# A minibinder on the sheet edge of a bacterial acyl-CoA thioesterase

The surface covered by the binder consisted of the exposed edge of a β-strand, the helix lying beside it, and nearby loops. The target was a bacterial acyl-CoA thioesterase, and the 66-residue binder laid its first strand along that edge, pairing backbone to backbone.

Target sequence: MTELMLPNDANTLGNVLGGKVLHLVDIAAALAAHRHCRRQVVTASMDRVDFHHPVKIGQVMTLRASVNFVSRTSMEVGVKVLAENLMTGETRHTASAYATFVALDDLGHPTPVPPLEPVTDDDRRRMEEGQARRELRMAEIRRKKDRQSGSGRTESAR

Starting binder: RRRLEIVLLARFFRDGNGKLKVKLIAAAFDKDDDDDDITIEDVINNAEFIFYSDVDDFDFDDLPRR

This is the structural model for those sequences.
Amino acid sequence: MTELMLPNDANTLGNVLGGKVLHLVDIAAALAAHRHCRRQVVTASMDRVDFHHPVKIGQVMTLRASVNFVSRTSMEVGVKVLAENLMTGETRHTASAYATFVALDDLGHPTPVPPLEPVTDDDRRRMEEGQARRELRMAEIRRKKDRQSGSGRTESAR
Amino acid sequence: RRRLEIVLLARFFRDGNGKLKVKLIAAAFDKDDDDDDITIEDVINNAEFIFYSDVDDFDFDDLPRR
């Protein structure tokens, strides 16, 4: 992918629009998912995007991304965005997000991903929280399908 | 596999025509799993894996949308 120019780039106060920051978040997250599974990945959802502070033109952003939790063919990636305040030298946590990716085989079908091995207590916490987020997503998807169709679509494998 | 962290450094700037652009300054990953570094070109080339799907369109069979 090439770097894209977006039509609305910053407001009059020099704040970068959230969509432009989100594009970088998605790139960082996809790299983390790809490194875990060594497969082509596709974004299935972008969950819980929280912007705590604006990002301004000229600030240096650090995006930290890692896989928190895996299921059979999917991975949840957490991304933390930090920005340096040039007036004070402070680094602030400006945004966070969770994204779900699906690994694809050479034919474009979902394929199993390697298991994630937790090493630290923080790793185990990330896995537990990621599993909880997935369960909420799956429950909402089932509820929505039940309302819209009334069909007997069954719960997907976990 | 162990948790692998990817770190990107980036900055938004305006070019000489006033258009907003982004500069990827550096890319790196946790060396616990591999010792390879990620280059800026690796980031750009691998970004083709990225697209959004509407959550409402997502199928539980994990079938991708392209």
């Amino acid at each position: 992918m090439t770097e894209l120019m977006l039509p609305n780039d910053a407001n009059t106060l020099g704040n970068v629009l959230g969509g432009k920051v989100l594009h970088l978040v998605d790139i960082a997250a996809a790299l983390a998912a790809h490194r875990h599974c060594r497969r082509q990945v596709v974004t299935a959802s972008m969950d819980r995007v929280d912007f705590h502070h604006p990002v301004k033109i000229g600030q240096v952003m650090t995006l930290r991304a890692s896989v928190n939790f895996v299921s059979r063919t999917s991975m949840e990636v957490g991304v933390k965005v930090l920005a340096e305040n040039l007036m004070t030298g402070e680094t602030r946590h400006t945004a966070s997000a969770y994204a779900t990716f699906v690994a694809l085989d050479d034919l474009g079908h979902p394929t199993p991903v390697p298991p994630l091995e937790p090493v630290t207590d923080d790793d185990r916490r990330r896995m537990e929280e990621g599993q909880a987020r997935r369960e909420l997503r799956m429950a909402e998807i089932r509820r929505k399908k039940d309302r819209q169709s009334g069909s007997g679509r069954t719960e997907s494998a976990r | 596999r162990r948790r692998l962290e990817i770190v990107l450094l980036a900055r938004f700037f305006r070019d000489g025509n006033g258009k907003l652009k982004v500069k990827l300054i550096a890319a790196a990953f946790d060396k616990d799993d591999d010792d390879d570094d990620i280059t800026i070109e690796d980031v750009i080339n691998n970004a083709e894996f990225i697209f959004y799907s509407d959550v409402d369109d997502f199928d539980f069979d994990d079938l991708p949308r392209r």

All structures and binding outcomes here came from computational prediction, and none was measured experimentally. Each variant was compared with the reference, the best design up to that point. Residue numbers belong to the binder unless marked as the target's.

## The helix face and the paired strand

The first substitution, P64L, replaced a proline in the binder's second helix that had no lasting contact with the target. Predicted affinity increased, and the variant became the reference. The leucine only grazed target A30 and L31, but the binder shifted, bringing L9 against target T62 and R3 into a salt bridge with target D123. Proline lacks the amide hydrogen used in helical hydrogen bonding, so its removal may have helped the helix settle.

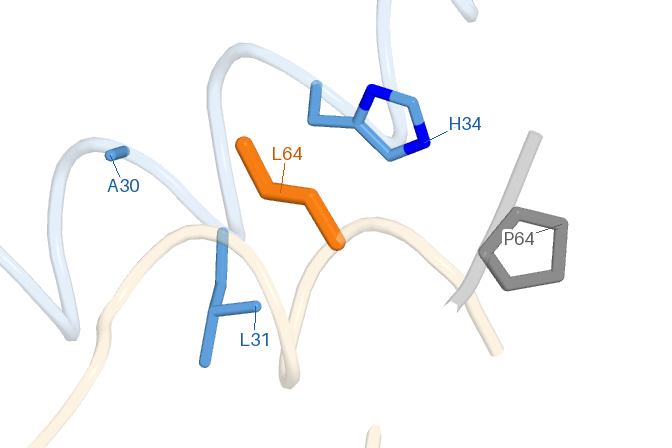
P64L near target A30, L31 and H34, with the old binder laid onto the new pose (old side chain gray, new orange, target blue). The close-ups each come from a single predicted structure, whose polar contacts are dashed; the discussion ignores those that don't recur across predictions.

In L4I+R14Y+V55A+F58V, the original strand residues L4 and R14 touched target R35 and N11, while loop residues V55 and F58 touched target K20 and I27. The modelled interaction got stronger, and all four were retained. I4 and A55 preserved their contacts, Y14 met target I57, and V58 touched target H23 as well as I27. Isoleucine and tyrosine suit strands, though no substitution could be credited individually.

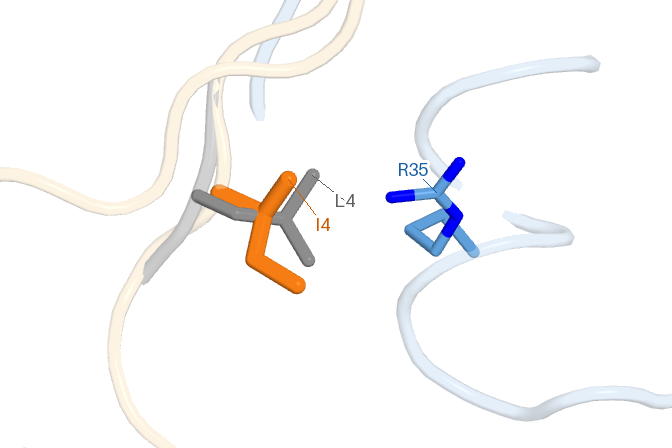
L4I beside target R35.

R1L+I6E+A10Y+V58H altered R1, which lay against target H36 and P114; I6, against target L31 and A32; A10, backbone-paired with target M61; and V58, on the target helix. Predicted affinity fell sharply, and the variant was discarded. No reliable binding arrangement emerged. Burying glutamate in the nonpolar site of I6 was a plausible cause.

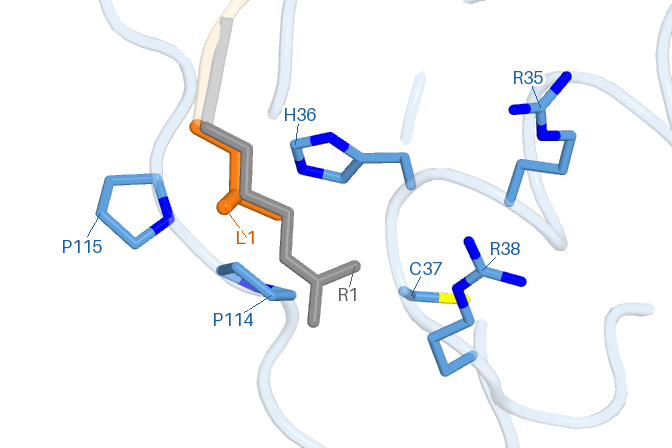
R1L at target H36, R38, P114 and P115.

I6M+D35F+I38L+F49L changed I6 again, together with D35 and I38, both near target R64, and F49, which rested on target L31. The combination was expected to hurt greatly and was dropped. M6 kept the old contacts and added target A65, and the F35 backbone hydrogen-bonded to target R64, but L38 and L49 lost touch with the target. Thinner nonpolar cover may have outweighed the gains.

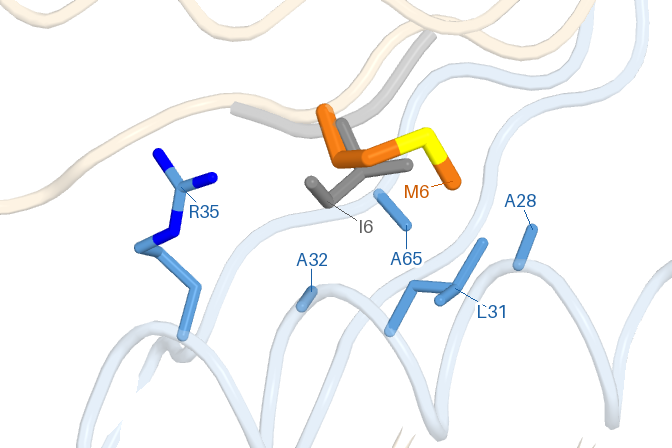
I6M among target A28, L31, A32 and A65.

Before F12L+D56E+L63K+L64F, F12 sat among target V16, K20, L24 and M61, and D56 formed a salt bridge with target K20. L63 touched target I27, and L64 touched target L31 and H34. Predicted affinity decreased steeply, so the reference stood. The binder moved: L12 gained target L17 but lost V16 and L24, E56 and K63 made no stable contact, and F64 retained only target L31. Leucine probably filled the aromatic ring's site less completely.

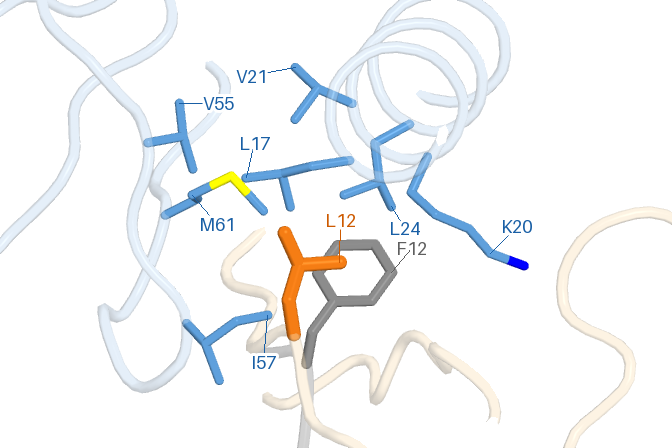
F12L near target L17, K20, L24 and M61.

V7D+A10L+L20E+D32T involved V7, against target R64; A10, paired with target M61; L20, against target K20; and D32, skimming target V119 and T120. It was predicted to be very harmful and was rejected. Yet D7 formed a salt bridge with target R64, L10 reached target L24, M61 and L63, and E20 touched target K20 and I57. T32 lost contact, and L8, R11 and F12 each gave up some packing. Aspartate's poor fit to strands, or crowding by L10, may have disturbed the paired edge.

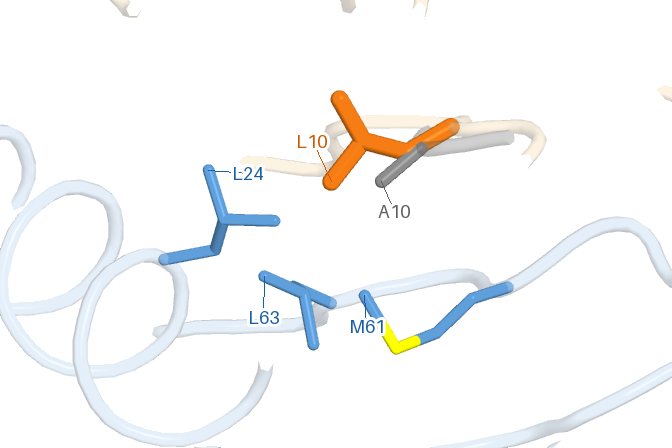
A10L facing target L24, M61 and L63.

## The binder's ends and their target partners

R1M+R2K+D59S replaced R1, which touched target H36 and P114 close to the positive target R38; R2, against target V119; and D59, which had no persistent partner. Predicted affinity rose, making this the reference. M1 lost a hydrogen bond to the target H36 backbone but kept the packing and the backbone bonds to target P115 and E117. K2 stayed on target V119, S59 remained free, and the V58 backbone bonded to target H23. Relief of charge repulsion at position 1 may have contributed.

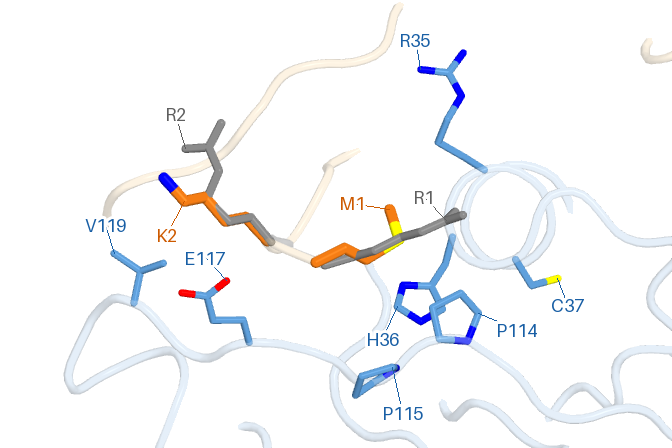
R1M and R2K near target H36, P114, E117 and V119.

M1F+L9I+L63V+L64Y changed that methionine, L9 on target T62, L63 at the fringe of target I27, and L64 on target H34. The modelled interaction got much weaker, and the variant was set aside. In a shifted pose, F1 lost target H36, I9 only brushed the target strand, and V63 and Y64 lost contact. Similar hydrophobicity apparently could not make up for different shapes.

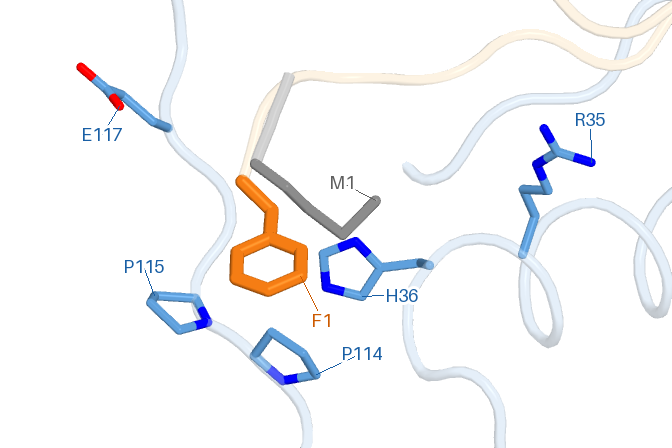
M1F beside target H36 and P114.

In R3N+A10V+L20M+F60Y, the outgoing R3 hydrogen-bonded to target S66 and formed a salt bridge with target D123. A10 and L20 touched target M61 and K20, and F60 lay on target A30, L31 and V41. Predicted affinity fell, and nothing was kept. N3 bonded to the target V67 backbone instead, V10 reached target L24, M20 moved to target D9 and I57, and Y60 lost target V41. The missing salt bridge and the loss of M1's backbone bonds were both possible causes.

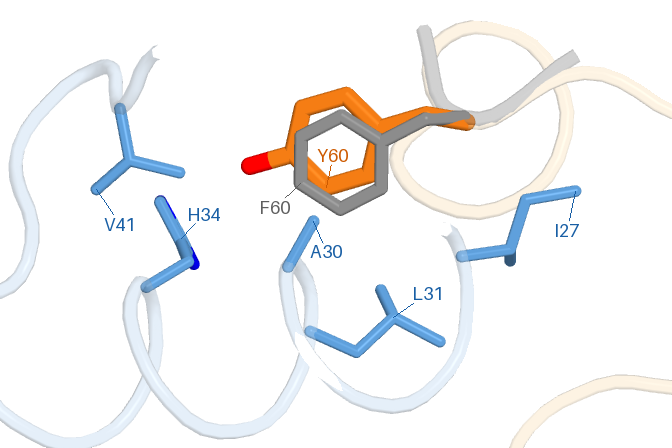
F60Y near target A30, L31 and V41.

R3L+I38W+I44M replaced the same arginine, along with I38, which grazed target R64, and I44, which had no regular target contact. Predicted affinity decreased greatly, leaving the reference unchanged. L3 touched target L116 and D123, W38 lay against target R64, and M44 stayed out of contact. Leucine could supply neither of arginine's polar bonds, which again suggested that they mattered.

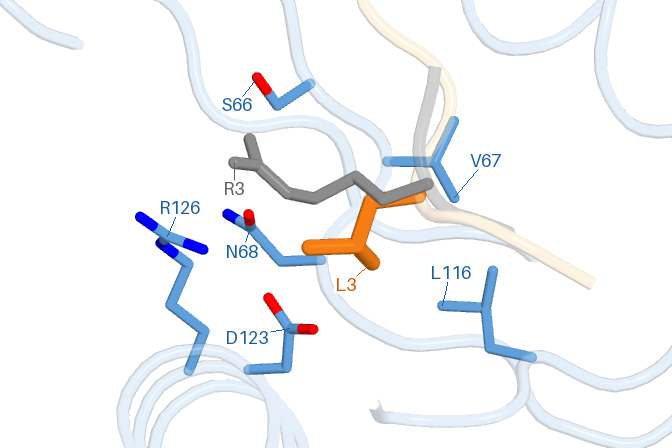
R3L among target S66, L116, D123 and R126.

## Charged partners and the centre of the strand

K31R+E48V+D56S+F60Y changed K31, near the like-charged target R64; E48 and D56, salt-bridged to target R35 and K20; and F60, on its nonpolar patch. It was expected to hurt and was not adopted. R31 had no stable partner, both salt bridges disappeared, and Y60 kept only target A30. The lost charge pairs were a likely cost, and tyrosine's hydroxyl may have suited the patch poorly.

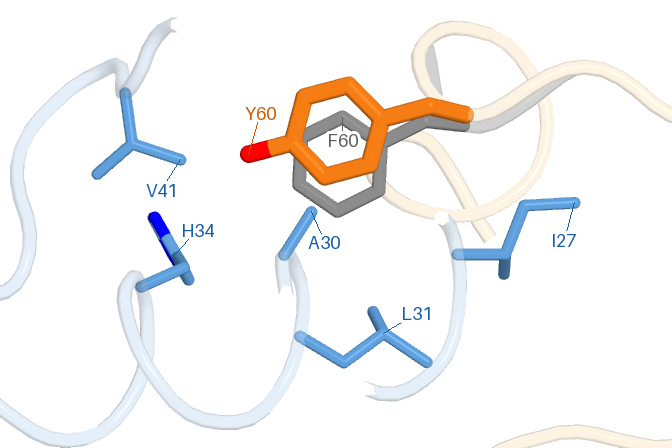
F60Y beside target I27, A30, L31 and V41.

E5Y+F12R+L20R+L24Y replaced E5, salt-bridged to target R64; F12, in its largely nonpolar site; and L20 and L24, which touched target K20 and L24, respectively. Predicted affinity fell drastically, and the variant was abandoned. It could not be placed on the target with confidence. Putting arginines near target K20 while removing a ring and a charge pair was probably unfavorable.

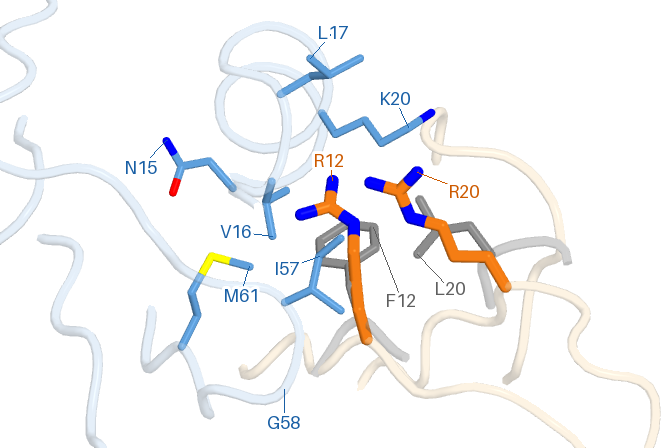
F12R and L20R near target V16, K20 and M61, with the variant laid onto the earlier design's pose.

In R11V+D30E+I40K+F49Y, R11 had touched target M5 and G58, and D30 had no lasting contact. I40, in the first helix, had skimmed target V60 and E84, and F49 had rested on target L31. The set was predicted to be helpful and became the reference. V11 contacted target G58 and V60, while K40 lay along target V60 and formed a salt bridge with target E84. E30 stayed free, and Y49 kept target L31. The strand-favoring valine and the new charge pair were plausible contributors.

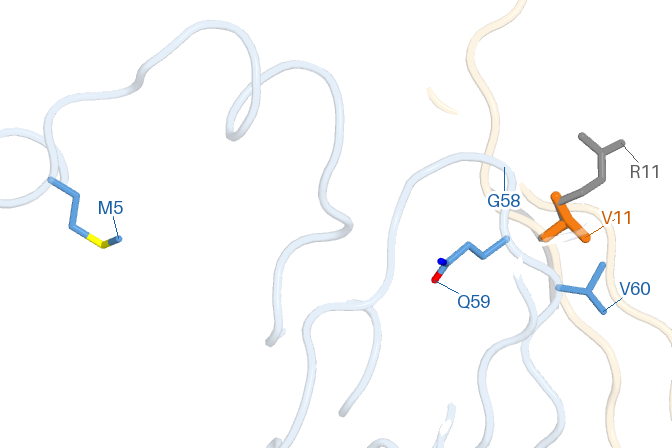
R11V beside target G58, Q59 and V60.

L8V+L9W+S59Y altered L8, against target A28 and L63; L9, against target T62; and S59, lightly touching target H23 and I27. The modelled interaction got far weaker, so the reference remained. V8 kept the same partners, W9 moved to target V60, and Y59 lost contact. K40 no longer lay on target V60, suggesting that the bulky tryptophan had displaced it.

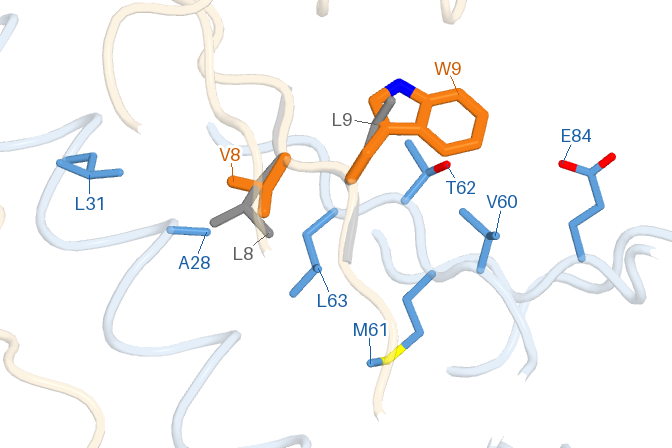
L8V and L9W near target A28, V60, T62 and L63.

## Around the target helix

M1R+K2R+D33S+L63F changed M1, on target H36 and P114, and three marginal contacts: K2 near target V119, D33 near target T120, and L63 near target I27 and L31. Predicted affinity decreased, and the variant was rejected. R2 and F63 made fuller contact, and S33 changed little. R1 regained its hydrogen bond to target H36 but again approached target R38, so repulsion may have offset the gains.

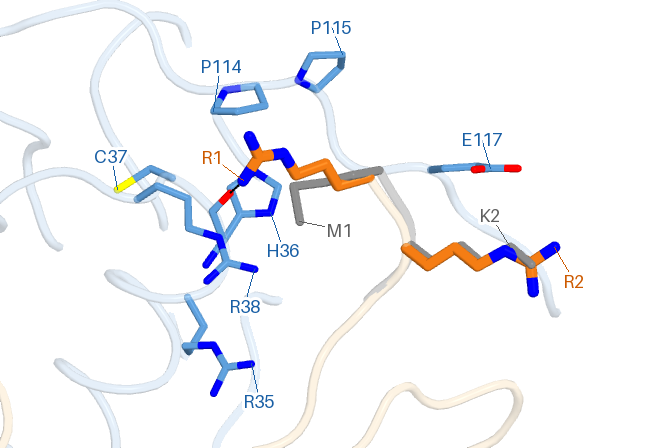
M1R and K2R near target H36, R38 and P114.

I6Y+Y14K+V58F replaced I6 on target L31 and A32, Y14 on target I57, and V58 on target I27. It was predicted to be harmful and was not retained. Y6 added target R35 and F58 added target H23 and L24, but K14 scarcely reached target I57, and F60 lost target V41. The larger rings may have pushed neighboring side chains out of place.

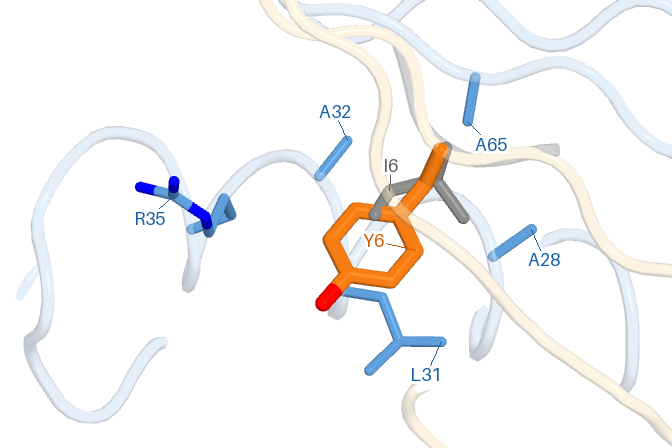
I6Y among target L31, A32 and R35.

E48S changed only the third-strand glutamate that formed a salt bridge with target R35. Predicted affinity fell steeply, and the glutamate stayed. The short, neutral serine made only glancing contact with the arginine. Because nothing else was substituted, this was direct evidence for the value of E48, most likely through its charge pair.

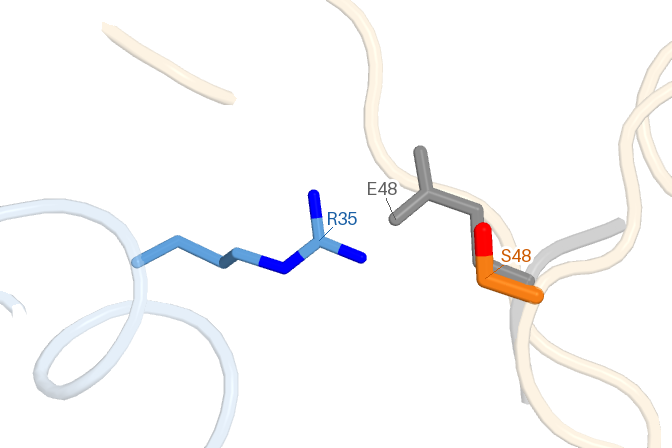
E48S opposite target R35.

I6W+K40W+V58I replaced I6 on the target helix, K40 in its salt bridge with target E84, and V58, whose backbone bonded to target H23. The modelled interaction got weaker, and the reference was kept. W6 added target R35 and a hydrogen bond to the target L31 backbone, and W40 touched target V60, E84 and L86. However, the salt bridge and the bond to target H23 were gone, and the added bulk apparently did not compensate.

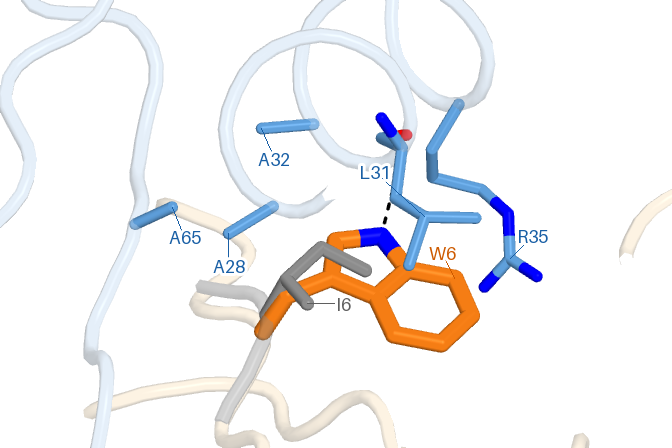
I6W near target L31, A32 and R35.

M1R+Y49F+V58F changed M1 on target H36 and P114, Y49 on target L31, and V58 on target I27. The combination was expected to hurt and was discarded. R1 hydrogen-bonded to the target H36 backbone, this time without a close approach to target R38, and F49 kept target L31. F58 spread onto target H23 and L24, while F60 lost target H34 and V41. As in the earlier V58F variant, the added ring may have interfered with F60.

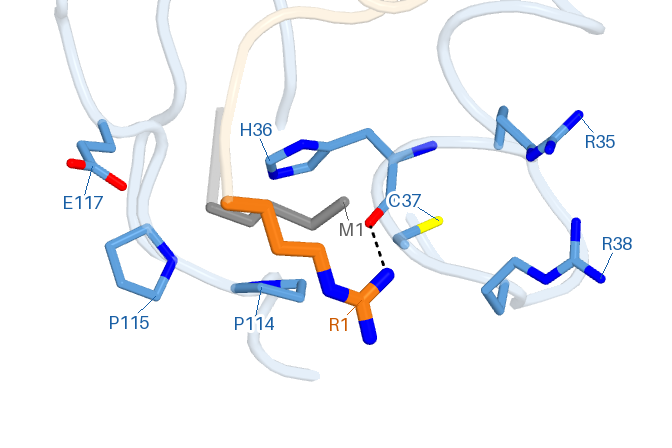
M1R beside target H36, R38 and P114.

## What the target favors

The best design combined P64L, L4I+R14Y+V55A+F58V, R1M+R2K+D59S and R11V+D30E+I40K+F49Y. Its predicted affinity was far higher than the starting binder's, and its interface was modelled with confidence.

Final binder: MKRIEIVLLAVFFYDGNGKLKVKLIAAAFEKDDDDDDITKEDVINNAEYIFYSDADDVSFDDLLRR

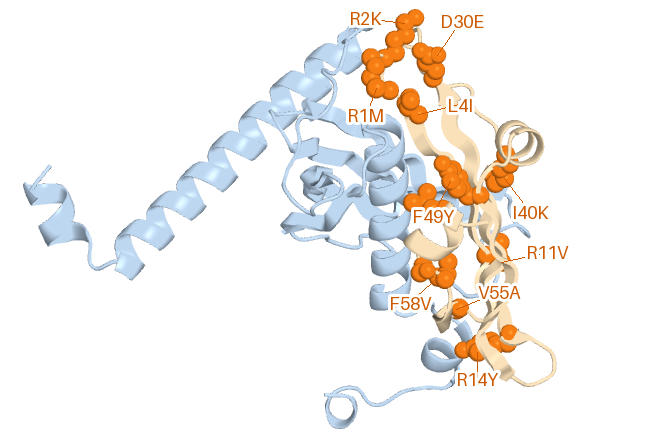
The final complex, with the target pale blue, the binder pale orange, and side chains that differ from the start as orange spheres.

The predictions favored a strand paired through positions 6, 8, 10 and 12 with target A65, L63, M61 and G58. It carried aliphatic I6, L8 and L9, a small A10 and an aromatic F12. On the target helix, they favored valine at 58, phenylalanine at 60, an aromatic ring at 49 and leucine at 64, with a neutral methionine at position 1 beside target H36.

Around this core, the predictions favored complementary charges, most clearly E48 with target R35. R3, E5, K40 and D56 paired with target D123, R64, E84 and K20, respectively, though evidence for these and most core positions came from combined substitutions. The changes to avoid were removing these partners, placing charges in the nonpolar sites at 6 and 12, and adding bulk at 6, 9, 10 or 58, where new contacts often came with losses elsewhere.